Side-chain swaps in a minibinder against an Acinetobacter peptidase A2 protein

The target was a peptidase A2 domain-containing protein from Acinetobacter, possibly one domain of the full chain, and the binder was a helical miniprotein of 81 residues.

Target sequence: MPSVNLPLFNNSAIIQALVLPSVPRLEELTRQGLPPPPPQHVNLLVDSGASGTCIDATFLQRLNLNPTSKVPVLTPSTNGVPFYVDCYDVQLLVFHNNILDGTQTVQTPILNHHQSLRVTGNSMAGQGIDGLLGMDVLKHCLFTINGKVNSFSLWW

Starting binder sequence: EELDYKEAKEIFKIYIVAALYKFESKTKDKDKDSDEYKKAKKSAKAFLKNITKYFAKSNGKSLEEAEEILNETIEEFLKNQ

The predicted pose of the binder on its target:
């Protein structure tokens, strides 16, 4: 079972991940004889308070993805009027720790359980993170925070 | 430059690994004779062939050199399972 075990950064659980096009998109690119775009490296805040996963739209644009749907978003600032955010289908590979013999950790990118994950494309400019890993993913994981040793773990 | 090739090789390996995880996930509980297994195998082979040809062409490498990297990456993946 893959995992990460890392210190909290400013009381936050932040993971490194790769964003890739969805499986259907990759199949279409293969059919056309076209290469896939470069994977996008993102830092995600693990956020059990978020119902869905979101990624800064600039990374989704670099993958040359088209939106697959829209979802309404209601916040106090919208005063009961939803605004719509574009959704994209992606693959998400989360870096995990390969614990070797006491002194080194080797991280290997792996797919999490979602080989086609619907994410919203939000602006994250100026927030120090590139997106949120929400309960849509976390409900399939074991996520723990150990504040006594300033650490967290995520198992998938 | 050397950094550009190193980055291109890393991208190639990332997509190989992604395809292997996809194949494993799609075939985990499937009979090798099933249509689902056969389709997943064909799709994985087509994708891997496509990215291997692209890597070779884009980096001035022979197909044989690119296939060596592919095979090494597959062996490394299987060792870590």

The site centred on a target helix carrying Val23, Leu26, Glu27 and Thr30, and on the loop after it, where Gly33 and Leu34 led into a run of prolines from Pro35 to Pro39. Strand residues including Leu18, Leu20 and Pro21 lay alongside, and the binder met this surface with its first two helices. All structures here were computed, and every outcome was a judgement of a modelled interface, with nothing measured. Each variant was made from, and compared with, the best design up to that point, called the working design.

1. K26R made a predicted binder about as good as the starting design. On the binder's first helix, Lys26 had only grazed the target's Gln115, whereas the arginine formed a salt bridge with the target's Glu27. That pairing brought no clear gain, perhaps because the binder's Lys22 already engaged the same carboxylate, and the lysine stayed.

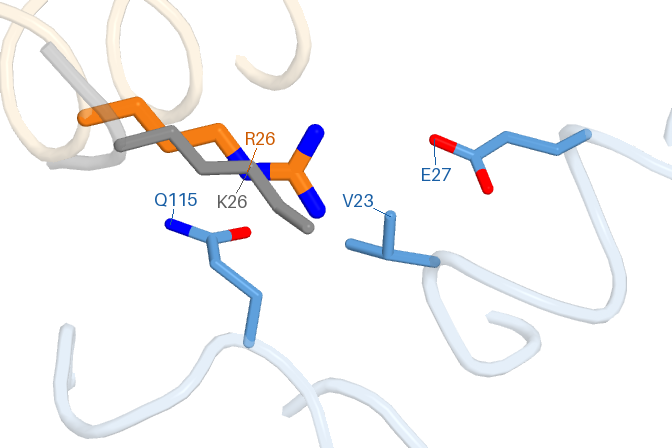
K26R beside the target's Val23, Glu27 and Gln115, with the old side chain gray, the new one orange and target residues blue, as in all the close-ups. Only one of the repeated predictions is pictured each time, with dashes for its possible hydrogen bonds; the text goes by what most predictions agree on, which may be fewer bonds.

2. I51K gave a much poorer predicted binder. Ile51, on the second helix, had rested against the target's Pro36, and with lysine there the complex could not be placed with confidence. A proline ring offers nothing to offset a charge, so the likely cost was bringing an ammonium group into a nonpolar contact.

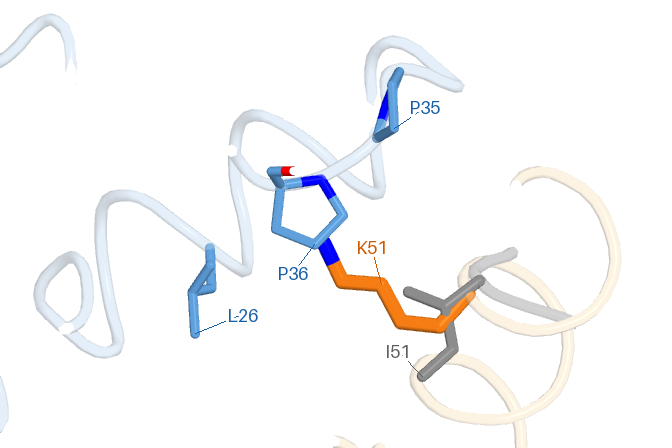
I51K, laid onto the earlier design's pose, with the target's Leu26, Pro35 and Pro36.

3. With I11L, the variant was a far poorer predicted binder. Ile11 of the first helix had packed against the target's Pro38 and Pro39, and the leucine version had no reliable docked position. The swap only moved a branch along the side chain, and the contacts did not explain so large an effect.

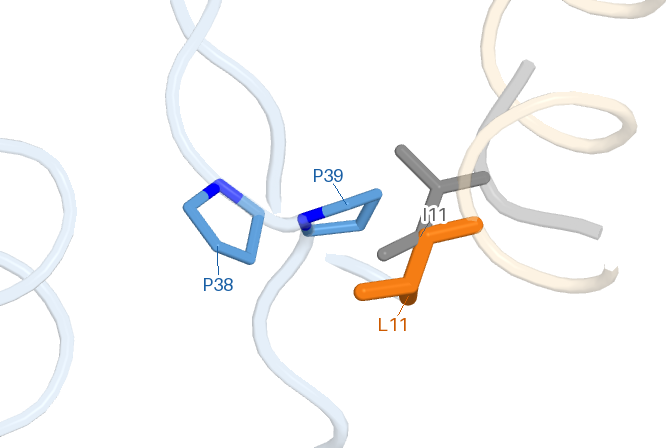
I11L next to the target's Pro38 and Pro39.

4. I11M yielded a predicted binder on a par with the working design. Methionine lay against the target's Pro38 and Pro39 just as isoleucine had, so the beta branch was evidently dispensable. With nothing gained, Ile11 was retained.

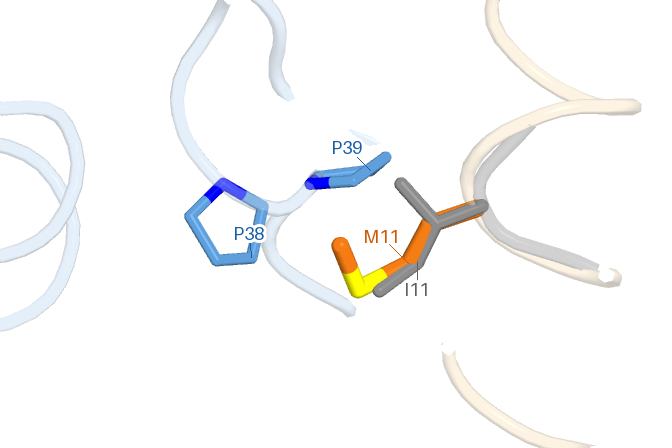
I11M with the target's Pro38 and Pro39.

5. Y15F produced a much poorer predicted binder. Tyr15 reached from the first helix in among the target's Leu20, Pro21, Leu26, Pro36, Pro37 and Pro39, and hydrogen bonded to the backbone of Pro37. Phenylalanine differs only in lacking the hydroxyl, yet no convincing complex emerged. This suggested that the hydrogen bond fixed the ring against the proline run.

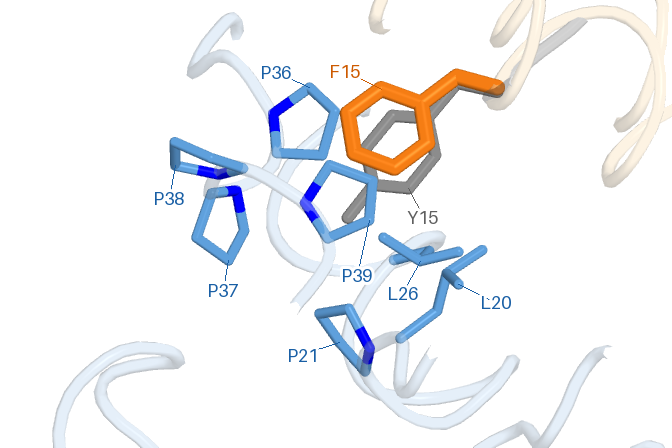
Y15F, superposed on the earlier design's pose, among the target's Leu20, Pro21, Leu26 and Pro36 to Pro39.

6. The N50Q variant was a far poorer predicted binder. From the second helix, Asn50 had touched the target's Thr30 and Gly33 and hydrogen bonded to the backbone of Leu34; with glutamine, the docking became uncertain. The extra methylene may have carried the amide past its partner, since a backbone group has little freedom to follow.

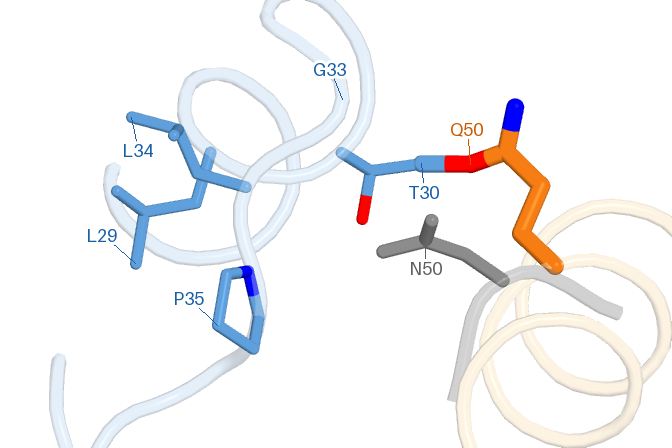
N50Q near the target's Thr30, Gly33 and Leu34.

7. F47L also made a much poorer predicted binder. Phe47, one turn earlier on the second helix, had packed against the target's Leu26, and the leucine variant found no dependable pose. Being hydrophobic was apparently not enough here, and the reach or flat face of the ring was probably needed.

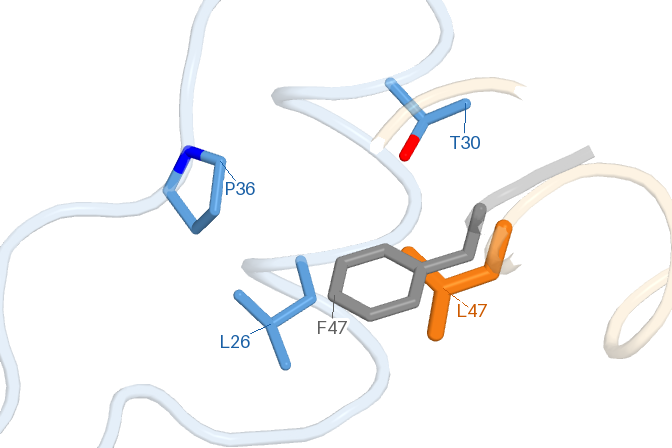
F47L with the target's Leu26, Thr30 and Pro36.

8. Y54F gave a better predicted binder. Tyr54, farther along the second helix, had contacted only the target's Pro35, while phenylalanine lay against Gly33 and Leu34 as well. Unlike that of the binder's Tyr15, this hydroxyl had no hydrogen bond to the target, and removing it plausibly let the ring settle closer to the loop. The variant became the working design.

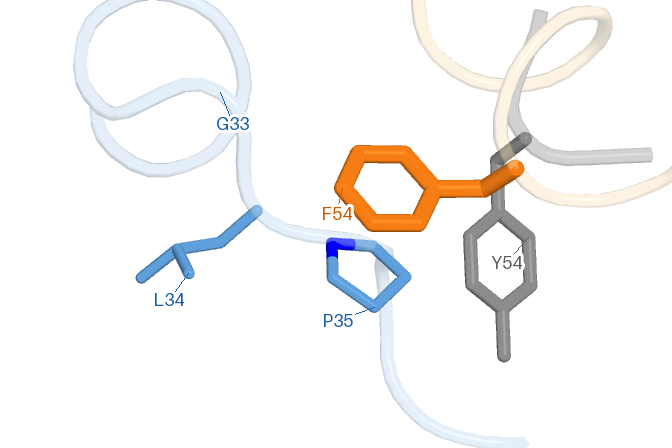
Y54F against the target's Gly33, Leu34 and Pro35.

9. Together, Y15F and F54I made a far poorer predicted binder, with no trustworthy model of the complex. The pair removed the hydroxyl of the binder's Tyr15 and the ring that had covered the target's Gly33, Leu34 and Pro35. Y15F alone had already been enough for such a drop, so little could be learned about isoleucine at binder position 54.

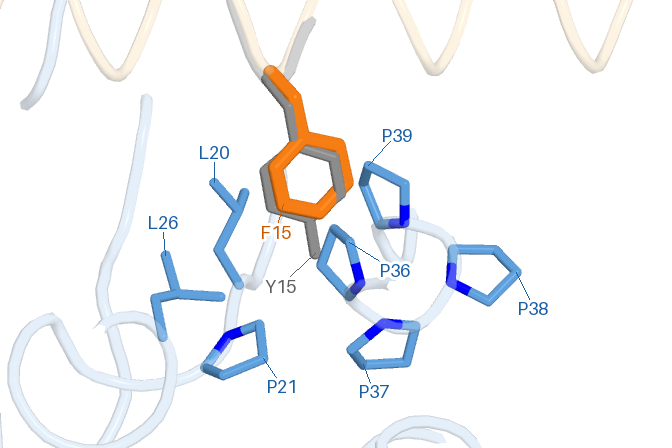
Y15F, placed on the earlier design's pose, with the target's Leu20, Pro21, Leu26 and Pro36 to Pro39.

10. I14R combined with K26L resulted in a much poorer predicted binder, again without a confident placement. On the first helix, Ile14 had packed against the target's Leu18 and Pro39, while Lys26 had no consistent contact with the target. A large charged group on that nonpolar patch was the likelier culprit, but neither swap was tested alone.

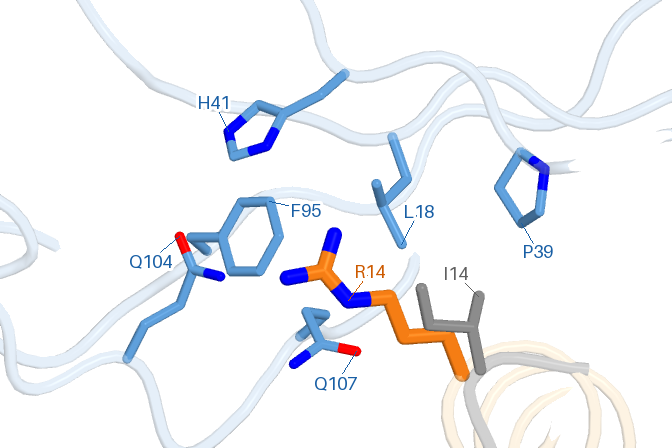
I14R with the target's Leu18, Pro39 and nearby His41 and Phe95.

11. The pair K22T and S43K made a far better predicted binder. On the first helix, Thr22 kept the contact that Lys22 had made with the target's Val23 but gave up its salt bridge to Glu27. On the second, Ser43 had scarcely reached Glu27, whereas Lys43 packed against it and formed a salt bridge. The binder's unchanged Lys26 now paired with Glu27 too. The acid thus seemed better served by lysines approaching from both helices, although the credit could not be divided between the swaps. Both were carried into the working design.

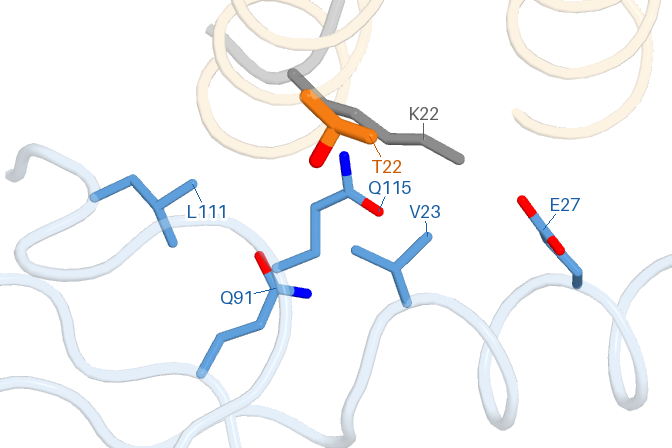
K22T with the target's Val23, Glu27 and Leu111.

12. Y21F with F47H was a poorer predicted binder. On the first helix, the ring at position 21 shifted from the target's Leu111 to Thr108 and Pro109. His47 still touched the target's Leu26 and added a hydrogen bond to Thr30. Either leaving Leu111 or setting a more polar ring against Leu26 could have outweighed that bond, and both swaps were dropped.

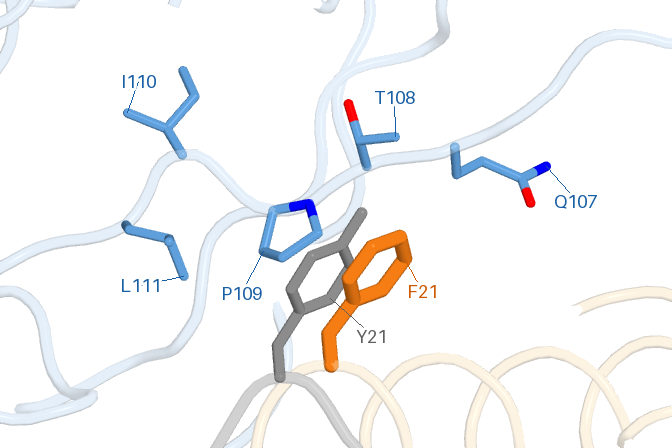
Y21F beside the target's strand residues Pro109 to Leu111 and the preceding Gln107 and Thr108.

13. F47Y and F54P together gave a much poorer predicted binder. Tyr47 preserved the packing on the target's Leu26, but Pro54 made no lasting contact where phenylalanine had covered Gly33, Leu34 and Pro35. Proline also lacks the amide hydrogen that a helix needs, which made it the stronger suspect, though the tyrosine could not be cleared.

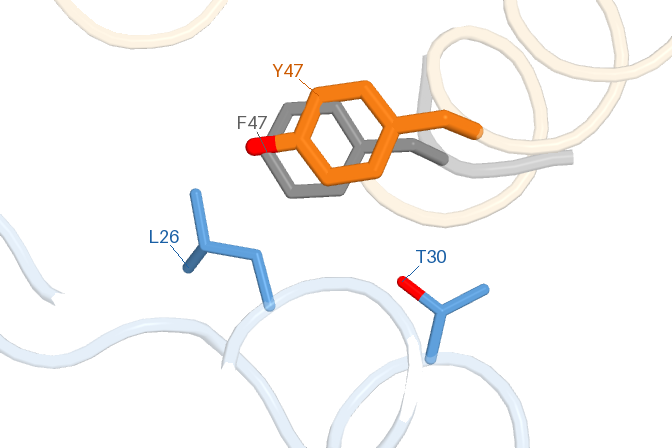
F47Y with the target's Leu26 and Thr30.

14. K43R plus N50H left the design an equally good predicted binder, or nearly so. Arg43 merely brushed the target's Glu27, losing the lysine's salt bridge. His50 kept the contact with Thr30 and the hydrogen bond to the Leu34 backbone, and added packing on Gly33 and Leu34. Histidine can place a nitrogen at about the same reach as asparagine, which may explain why it served where glutamine had not. A loss and a gain might have cancelled, and neither swap was adopted.

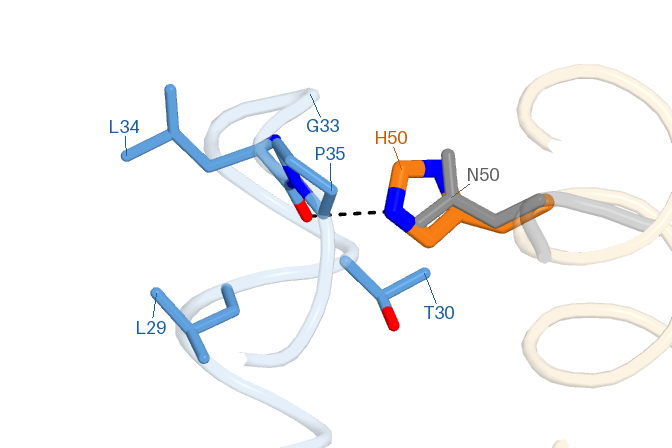
N50H against the target's Thr30, Gly33 and Leu34.

15. I11D proved a comparable predicted binder. Aspartate stayed in contact with the target's Pro39 but lost Pro38. Tolerance of a short, charged residue suggested a partly exposed position whose packing contributed little, leaving the earlier leucine result still unexplained. The working design kept Ile11.

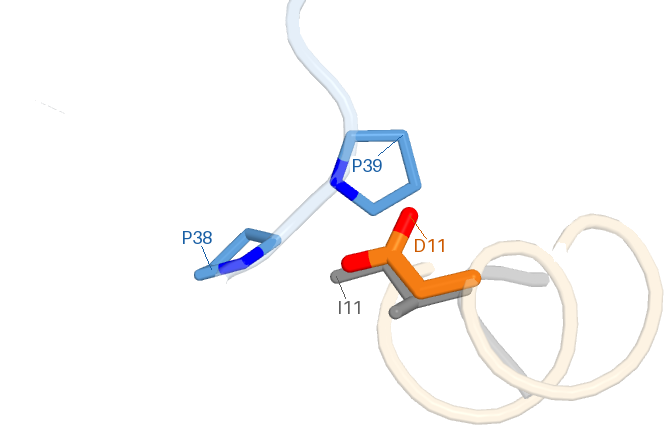
I11D alongside the target's Pro38 and Pro39.

16. Y15Q made a far poorer predicted binder. Glutamine only skimmed the target's Pro36 to Pro39, with neither the hydrogen bond to Pro37 nor the packing on Leu20, Pro21 and Leu26. The binder's Ile11 and Ile14 also lost their hold on Pro39. A polar tip without the ring was insufficient, and the tyrosine appeared to seat the neighbouring stretch of helix as well.

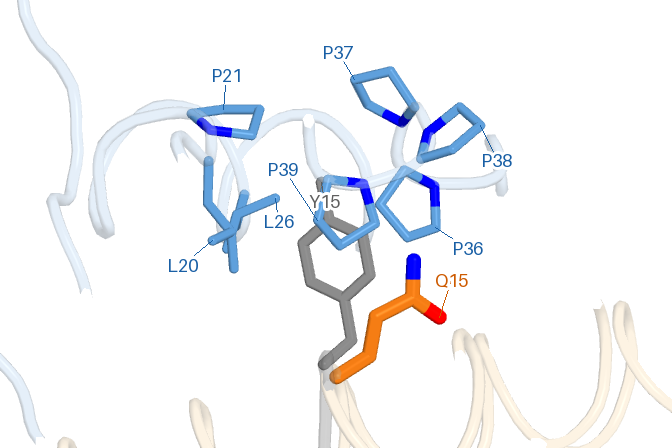
Y15Q among the target's Leu20, Pro21, Leu26 and Pro36 to Pro39.

17. Pairing Y15V with K26N gave a much poorer predicted binder that could not be docked reliably. Valine had neither the reach nor the hydroxyl of the binder's Tyr15, and asparagine lacked the charge of Lys26, which had been bridging to the target's Glu27 and lying against Gln115. The other swaps of Tyr15 suggested that valine could account for the drop, but the asparagine may have added to it.

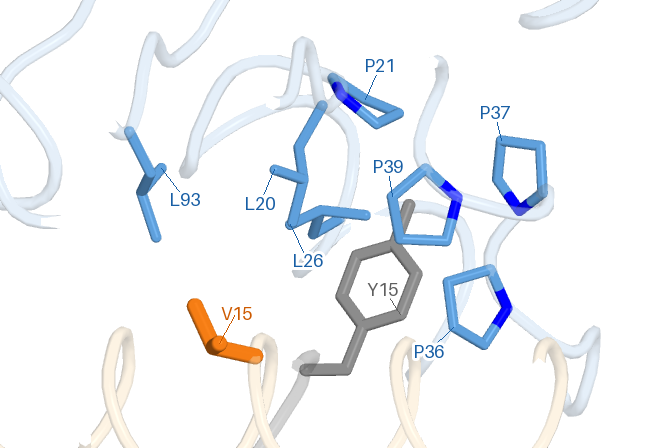
Y15V with the target's Leu20, Pro21, Leu26, Pro36, Pro37 and Pro39.

18. As a predicted binder, the I51L variant was essentially level with the working design. Leucine packed on the target's Pro36 as isoleucine had. Set beside the lysine result, this implied that nonpolar character mattered more here than the exact branching. Ile51 remained.

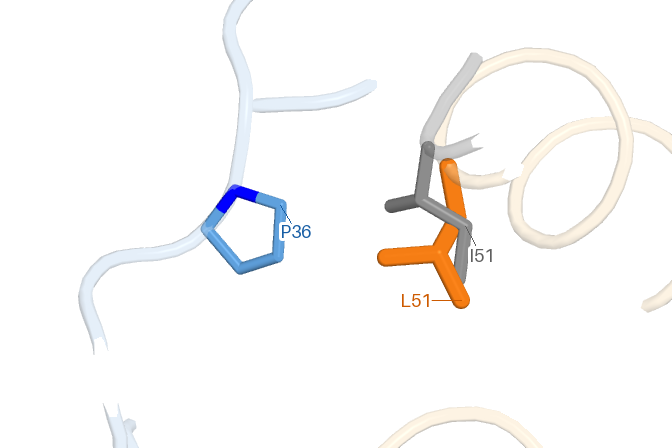
I51L against the target's Pro36.

19. F54W was neither a clearly better nor a poorer predicted binder. Tryptophan kept the packing on the target's Leu34 and Pro35 and hydrogen bonded to the backbone of Gly33, while the binder's Asn50 regained contact with that glycine. The loop evidently accommodated a larger ring, but the added interactions brought no clear benefit, and Phe54 stayed.

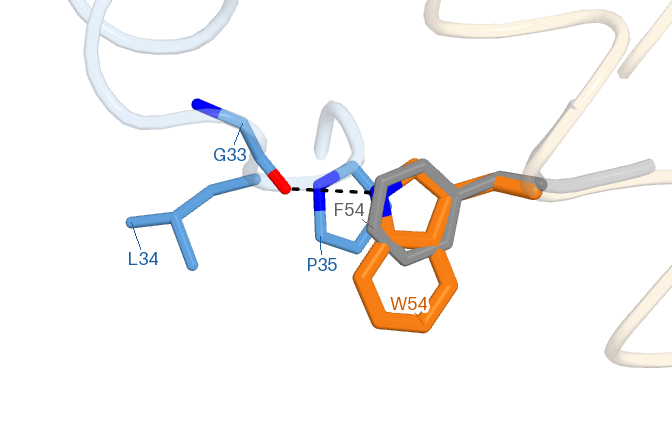
F54W with the target's Gly33, Leu34 and Pro35.

The best design overall was variant 11, carrying K22T, S43K and Y54F. It was a far better predicted binder than the start, and its interface was modelled with confidence.

Final binder sequence: EELDYKEAKEIFKIYIVAALYTFESKTKDKDKDSDEYKKAKKKAKAFLKNITKFFAKSNGKSLEEAEEILNETIEEFLKNQ

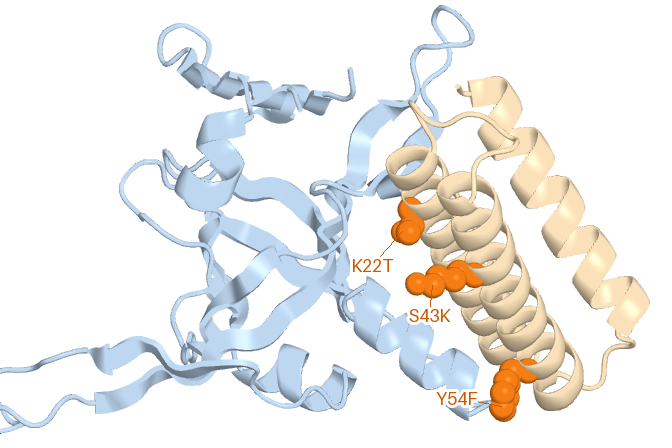
The whole final complex, with the target pale blue, the binder pale orange and the side chains that differ from the start as orange spheres.

Above all, the predictions favored tyrosine at binder position 15, with its ring among the target's leucines and prolines and its hydroxyl bonded to the Pro37 backbone. Around it they favored nonpolar packing: Phe47 on the target's Leu26, isoleucine or leucine at 51 on Pro36, and phenylalanine or tryptophan at 54 along the loop from Gly33 to Pro35. Ile14 on the target's Leu18 and Pro39, and Tyr21 on Leu111, seemed worth keeping, though each was changed only as part of a pair. Binder position 11 accepted isoleucine, methionine or aspartate.

On the polar side, the models favored a hydrogen bond to the target's Leu34 backbone from asparagine, or possibly histidine, at binder position 50. They also favored lysines at 26 and 43 converging on the target's Glu27, with threonine at 22 against Val23. They argued against replacing Tyr15, and against leucine at 11 or 47, glutamine at 50 and lysine at 51, with less direct evidence against arginine at 14 and proline at 54. An extra hydrogen bond or salt bridge did not by itself ensure a better predicted binder.